The starting design is an antibody Fv set against a DUF4258 domain-containing protein from the Microgenomates group. It lies across the target's strands, with the heavy chain (HC) reaching over to a helix and the light chain (LC) running alongside one strand. All the structures and binding outcomes here are computed predictions, and none has been measured.

Target: MIIFSDHALEQNKKRKIPKKRIIETVRNPEEILDSFKGRKLTRKQFGNKILEVVTTAEGLNTIIITQYYLGGDYESKIRQKN

Starting design: VH: QVQLVQSGAEVKKPGASVKVSCKASGYDSDDLDISWVRQAPGQGLEWMGVIIVGDDPDYAQKLQGRVTMTTDTSTSTAYMELRSLRSDDTAVYYCARFTFIANDVWGQGTTVTVSS VL: DIQMTQSPSSLSASVGDRVTITCRASEDVSNLLSWYQQKPGKAPKLLIYAADKLQTGVPSRFSGSGSGTDFTLTISSLQPEDFATYYCQQMSETMTFGQGTKLEIK

Numbering runs sequentially along each chain, without an antibody scheme. Binder residues carry HC or LC, and the rest are the target's.

Target Phe36 sits among HC Val50, HC Ile52, HC Asp58, HC Phe98 and LC Met95, while HC Phe100 rests on Arg39, Leu41 and Val54. Around this core, HC aspartates pair with Lys14, Arg15, Lys37 and Arg39, and the LC follows the target from Leu33 to Lys37.

## Mutant 1: LC K53T

LC Lys53, in CDR-L2, leans on Leu33. With threonine there, predicted binding is unchanged, and the start remains the running best. The threonine meets and hydrogen-bonds to Arg79 instead, apparently an even exchange of peripheral contacts.

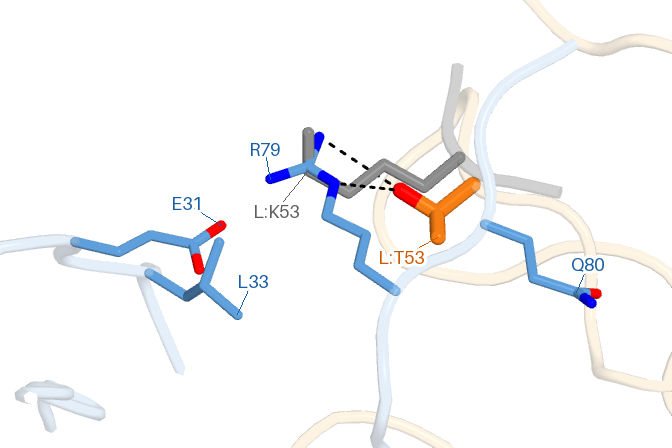
LC K53T, with the old side chain gray, the new one orange, and target Glu31, Leu33, Arg79 and Gln80 blue. Here and below, any dashes link polar atoms that lie close in one sampled model; the description keeps to bonds found in a majority of the models.

## Mutant 2: HC D31L

HC Asp31, in CDR-H1, hydrogen-bonds to His7, Thr66 and Tyr74 and forms a salt bridge with Arg15. Leucine is predicted to be tolerated, but is not kept. The pose shifts, bringing the leucine against Tyr68, HC Phe100 against Thr66, and HC Val53 into a backbone hydrogen bond with His7. These gains may offset the lost polar network.

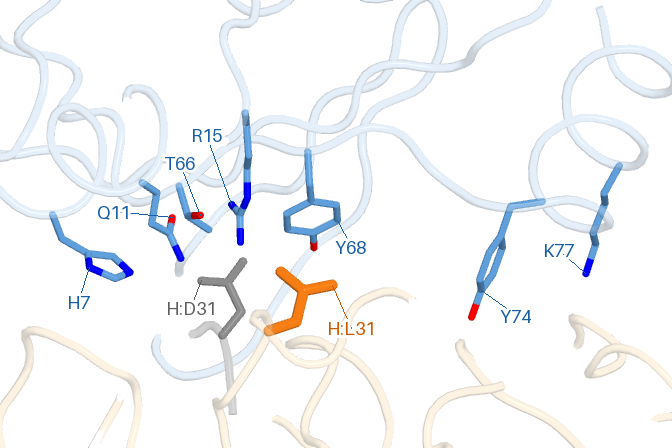
HC D31L among target His7, Arg15, Thr66, Tyr68 and Tyr74.

## Mutant 3: HC D55M/LC E93Y

HC Asp55, in CDR-H2, pairs with Arg39, while LC Glu93, in CDR-L3, only grazes Phe36 and Lys37. Replacing both acids reduces predicted binding. The mutant cannot be placed reliably on the target, so losing the salt bridge is only a possible cause, and neither edit can be singled out.

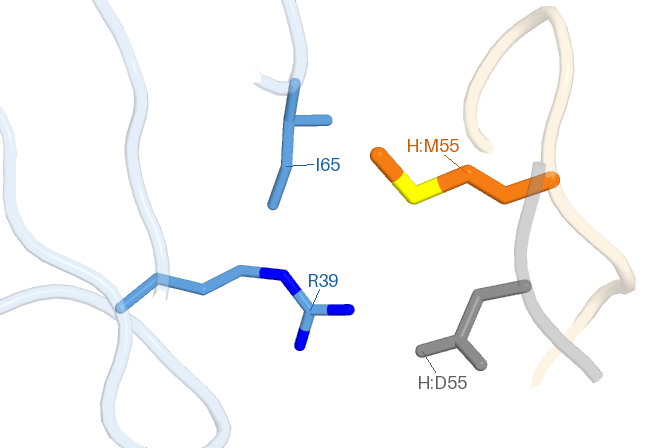
HC D55M beside target Arg39 and Ile65.

## Mutant 4: LC K53R

The lysine lying against Leu33 now becomes arginine. Predicted binding is improved, making this the running best. LC Arg53 keeps the Leu33 contact and adds a salt bridge to Glu31, which probably outweighs the cost of approaching the positive Arg43.

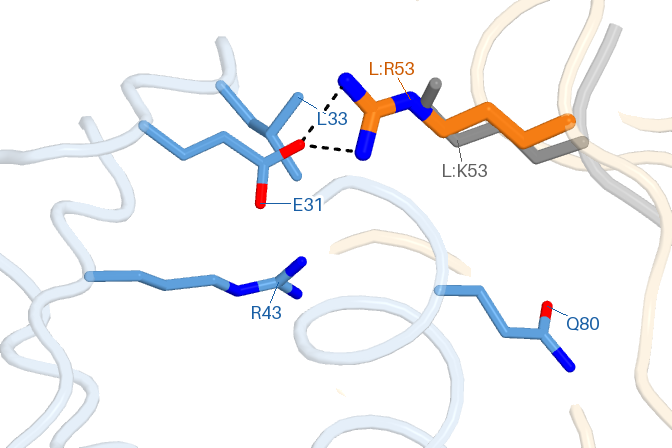
LC K53R with target Glu31, Leu33, Arg43 and Gln80.

## Mutant 5: HC S29F

HC Ser29, in CDR-H1, has no lasting contact with the target. Phenylalanine here is predicted to be damaging. The ring finds no partner either. Elsewhere, HC Asp28 gains a salt bridge to Lys14, but HC Asp58 loses its packing with Phe36 and HC Phe100 with Arg39. The effect looks indirect, perhaps from a loop adjusting to the added bulk.

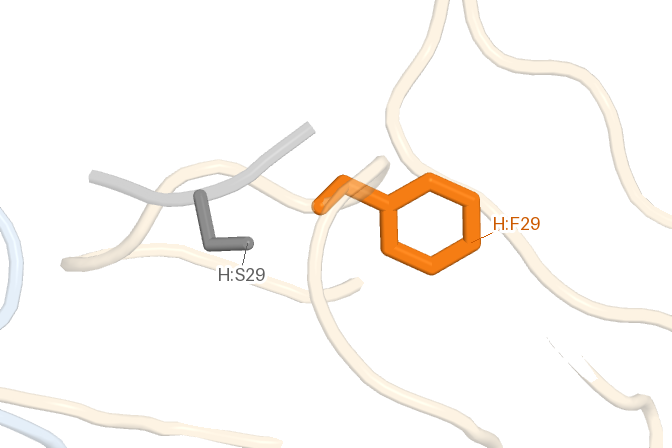
HC S29F, with the old binder laid onto the new pose and no target residue near enough to draw.

## Mutant 6: HC V53P/F100W

HC Val53, in CDR-H2, touches His7. HC Phe100, in CDR-H3, makes a backbone hydrogen bond to Ser35 and covers Arg39, Leu41, Val54 and Thr66. Predicted binding is reduced for the pair. The tryptophan keeps those contacts, adding Ile65 and a main-chain bond with Phe36. The proline trades packing for a backbone hydrogen bond to His7, and HC Ile52 comes off Phe36. Proline might distort CDR-H2, though this mutant alone cannot separate the edits.

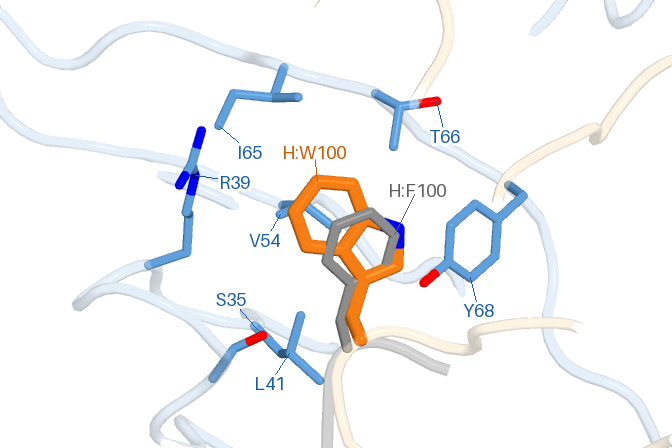
HC F100W against target Ser35, Arg39, Leu41, Val54, Ile65 and Thr66.

## Mutant 7: HC T99I/LC L32T

HC Thr99, in CDR-H3, just brushes Tyr68, and LC Leu32, in CDR-L1, lies over Asp34 and Ser35. The combination is predicted to be advantageous, and both edits join the running best. The isoleucine meets Tyr74, while the threonine retains the leucine's partners. New hydrogen bonds link HC Asp104 to Tyr74 and LC Thr56 to the Asp73 backbone. Either the hold around Tyr74 or a more polar neighbour for Asp34 and Ser35 could be responsible.

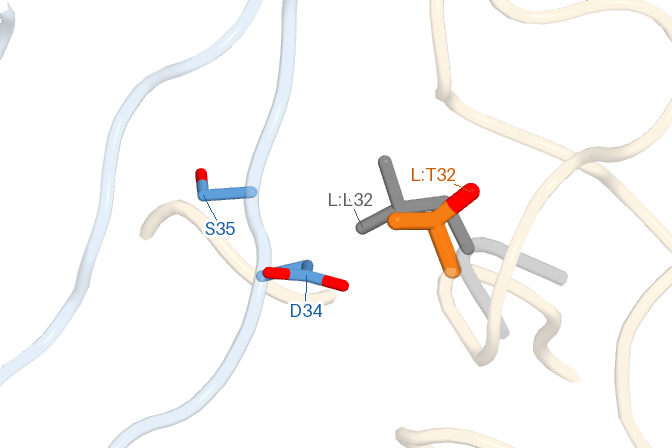
LC L32T next to target Asp34 and Ser35.

## Mutant 8: HC D28T

In CDR-H1, HC Asp28 forms a salt bridge with Lys14. Threonine leaves predicted binding unchanged and is not carried forward. It makes no persistent contact, suggesting that this ion pair contributes little, as is common where water competes for the charges.

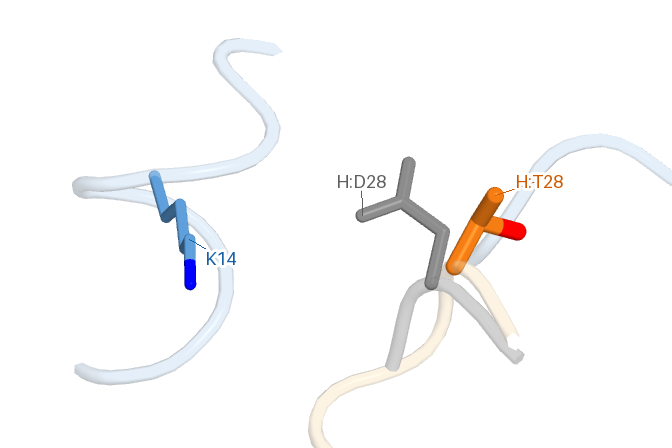
HC D28T near target Lys14.

## Mutant 9: LC R53K

LC Arg53, paired with Glu31 and close to Arg43, returns to lysine. The reversal is predicted to be tolerated, and arginine stays in the running best. Unlike in the starting design, lysine now reaches Glu31 too. The salt bridge may therefore matter more than which base supplies it.

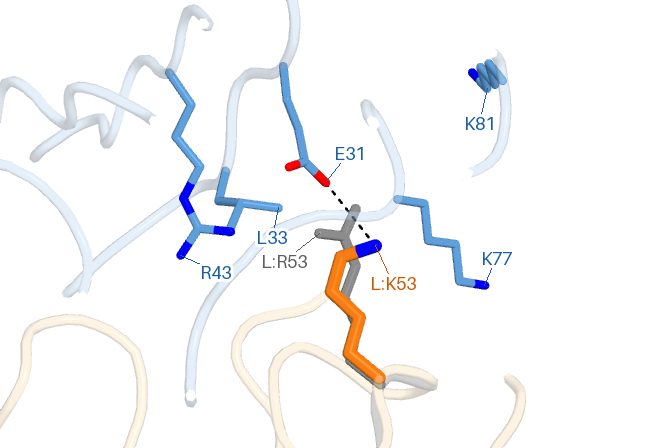
LC R53K with target Glu31, Leu33 and Arg43.

## Mutant 10: HC D58K

HC Asp58, in CDR-H2, flanks Phe36 and pairs with Lys37. Reversing its charge greatly reduces predicted binding. The lysine still touches Phe36, but the salt bridge is gone and HC Ile101 leaves Leu33, although HC Asp30 gains a hydrogen bond to Gln11. The likely trouble is repulsion from Lys37, immediately beside the core.

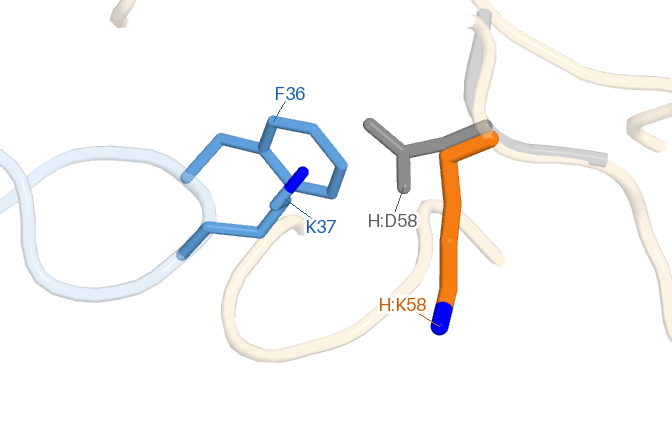
HC D58K beside target Phe36 and Lys37.

## Mutant 11: HC I52D

HC Ile52 is part of the CDR-H2 wall around Phe36. Predicted binding is unchanged with aspartate, so isoleucine stays. The new acid pairs with Arg39, HC Asp55 switches from Arg39 to Lys37, and HC Phe100 loses its Arg39 contact. These basic neighbours seem to let a salt bridge compensate for lost packing.

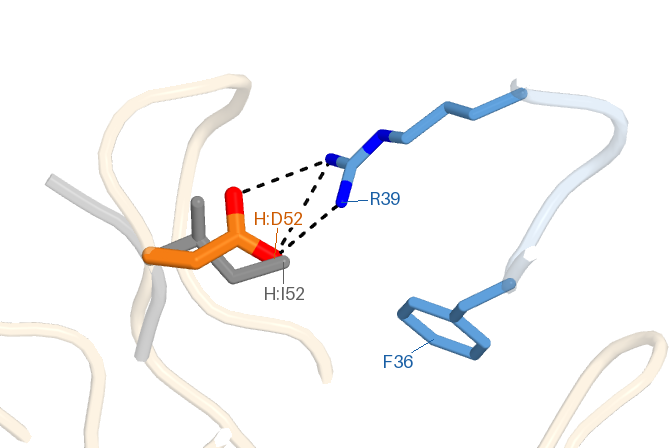
HC I52D with target Phe36 and Arg39.

## Mutant 12: LC L54I

LC Leu54, in CDR-L2, has no regular partner on the target. Its isomer is predicted to be tolerated, leaving the running best as it is. Isoleucine only skims Glu75, presumably too lightly to matter.

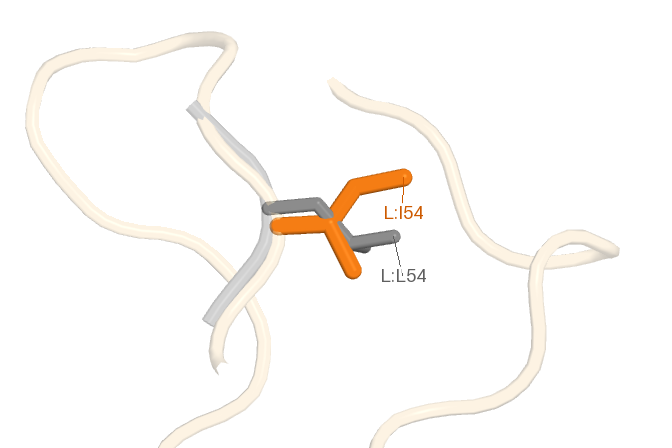
LC L54I, with no target residue close enough to draw.

## Mutant 13: LC T32E/S92D

LC Thr32 sits on Asp34 and Ser35, and LC Ser92, in CDR-L3, shares a main-chain hydrogen bond with Lys37. Making both acidic is predicted to be severely damaging. No dependable pose emerges, so contacts cannot explain the loss. Repulsion between the glutamate and Asp34 is plausible, but the aspartate could also contribute.

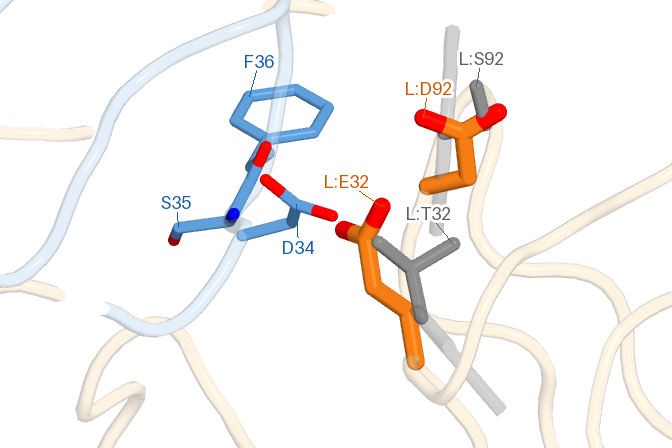
LC T32E/S92D near target Asp34, Ser35 and Phe36.

## Mutant 14: HC I99N/I101G

In CDR-H3, HC Ile99 touches Tyr74, and HC Ile101 covers Leu33 and Leu41. With both replaced, predicted binding is unchanged, and neither edit is kept. The asparagine makes a backbone hydrogen bond to Tyr68, while the glycine hardly reaches Leu41. The bonds to Asp73 and Tyr74 disappear, as does the HC Phe100 contact with Leu41. Compensation may come from CDR-L1, where LC Ser30 and LC Asn31 gain contacts along Leu33 and Asp34.

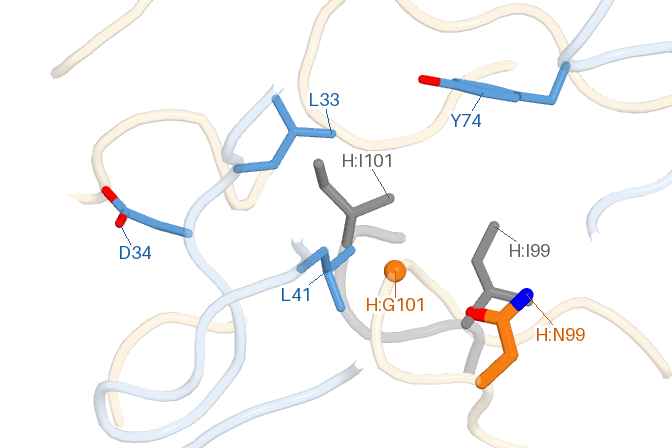
HC I99N/I101G with target Leu33, Asp34, Leu41 and Tyr74.

## Mutant 15: HC I52Y/D58Y

HC Ile52 and HC Asp58 both border Phe36, and the aspartate also pairs with Lys37. Tyrosines at both positions reduce predicted binding. Each ring touches Phe36, with HC Tyr52 hydrogen-bonding to Arg39 and HC Tyr58 lying against Lys37. LC Met91 gains a main-chain bond with Phe36, while HC Phe100 slips off Arg39. Losing the Lys37 salt bridge is a possible cause, consistent with HC D58K, though the edits are not separated here.

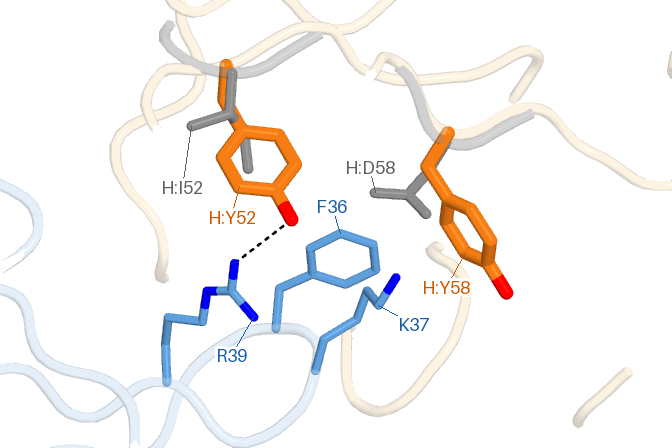
HC I52Y/D58Y around target Phe36, Lys37 and Arg39.

## Mutant 16: HC I99P

HC Ile99, resting on Tyr74, becomes proline. The edit is predicted to be tolerated and is not carried forward. Proline makes only a glancing contact with Tyr68, and the bonds to Asp73 and Tyr74 vanish again. As with asparagine, that patch appears dispensable.

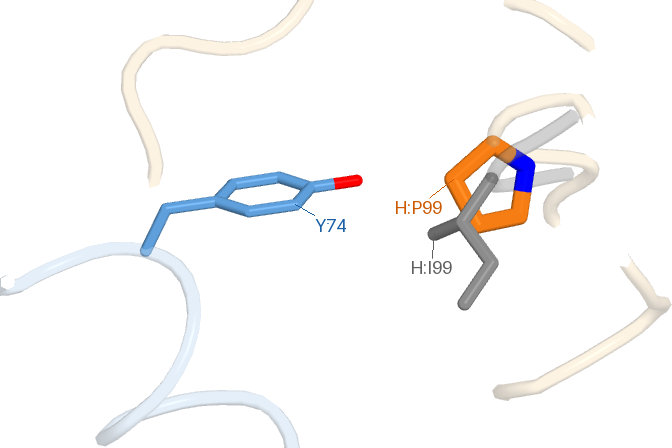
HC I99P near target Tyr74.

## Mutant 17: HC F100W

HC Phe100 has its backbone hydrogen bond to Ser35 and lies on Arg39, Leu41, Val54 and Thr66. With tryptophan as the sole edit, predicted binding is improved, giving a new running best. The indole exchanges Thr66 for Ile65 and Tyr68 while the other contacts hold, and LC Ser30 and LC Asn31 close in on Asp34. The larger ring probably covers this largely hydrophobic surface more fully. That casts suspicion on HC V53P in mutant 6, although the background has also changed.

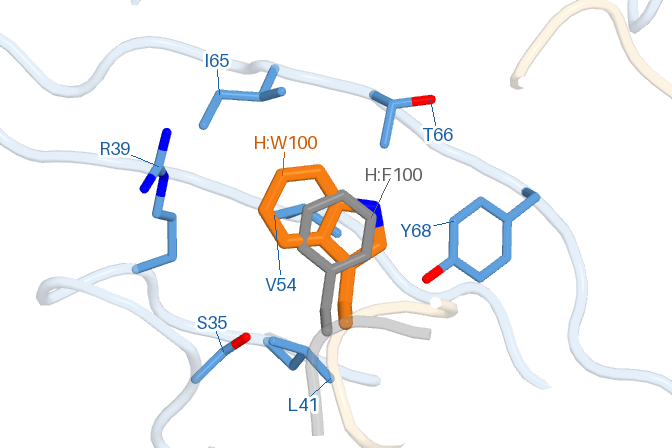
HC F100W against target Ser35, Arg39, Leu41, Val54, Ile65 and Tyr68.

## Mutant 18: HC D30R/LC M91Y

HC Asp30, in CDR-H1, pairs with Lys14, while LC Met91, in CDR-L3, makes only faint contact with Ser35, Phe36 and Lys37. Together the edits are predicted to be advantageous, and both are kept. The arginine forms a salt bridge with Glu52 and lies against Tyr68, hydrogen-bonding to it, while the new tyrosine settles on Ser35. HC Ser29 loses a bond to Arg15, HC Ile101 leaves Leu41, and LC Ser30 loosens its packing with Asp34. The new contacts seem to outweigh these losses, though either edit could supply the gain.

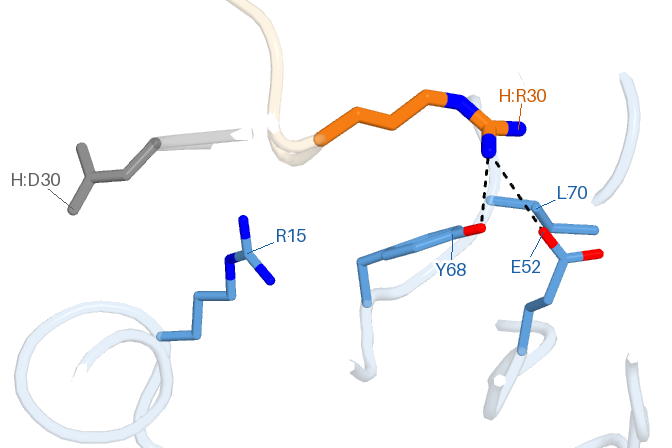
HC D30R with target Arg15, Glu52, Tyr68 and Leu70, the old binder laid onto the new pose.

## The overall best

Mutant 18 is the overall best, carrying HC D30R/T99I/F100W and LC L32T/K53R/M91Y. Its predicted binding is greatly improved over the start, and its interface is modelled with confidence.

Final design: VH: QVQLVQSGAEVKKPGASVKVSCKASGYDSRDLDISWVRQAPGQGLEWMGVIIVGDDPDYAQKLQGRVTMTTDTSTSTAYMELRSLRSDDTAVYYCARFIWIANDVWGQGTTVTVSS VL: DIQMTQSPSSLSASVGDRVTITCRASEDVSNTLSWYQQKPGKAPKLLIYAADRLQTGVPSRFSGSGSGTDFTLTISSLQPEDFATYYCQQYSETMTFGQGTKLEIK

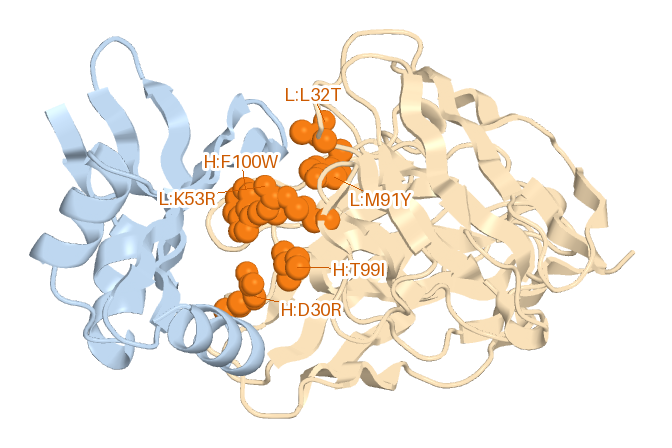
The final complex, with the target pale blue, the binder pale orange, and side chains that differ from the start as orange spheres.

## What this target wants

The predictions favor a mostly hydrophobic cradle for Phe36, built from HC Val50, HC Ile52, HC Phe98 and LC Met95, and a large aromatic at HC 100, preferably tryptophan, over Leu41, Val54 and Ile65.

Around that core they favor matched charges, most clearly an acid at HC 58 facing Lys37 and a base at LC 53 that reaches Glu31. HC Asp55 pairs with Arg39 in the best design, though it is never edited alone. Along Asp34 to Lys37, the favored LC side chains are uncharged and polar, with threonine at LC 32, tyrosine at LC 91 and serine at LC 92. Support for these, and for HC Arg30 facing Glu52 and Tyr68, comes only from paired edits.

HC 28, 31, 52, 99 and 101 and LC 54 show some latitude. The predictions argue against a positive charge at HC 58 and phenylalanine at HC 29. Among combinations, they disfavor acids at both LC 32 and LC 92, tyrosines at both HC 52 and HC 58, and HC D55M/LC E93Y. Proline at HC 53 is probably best avoided too.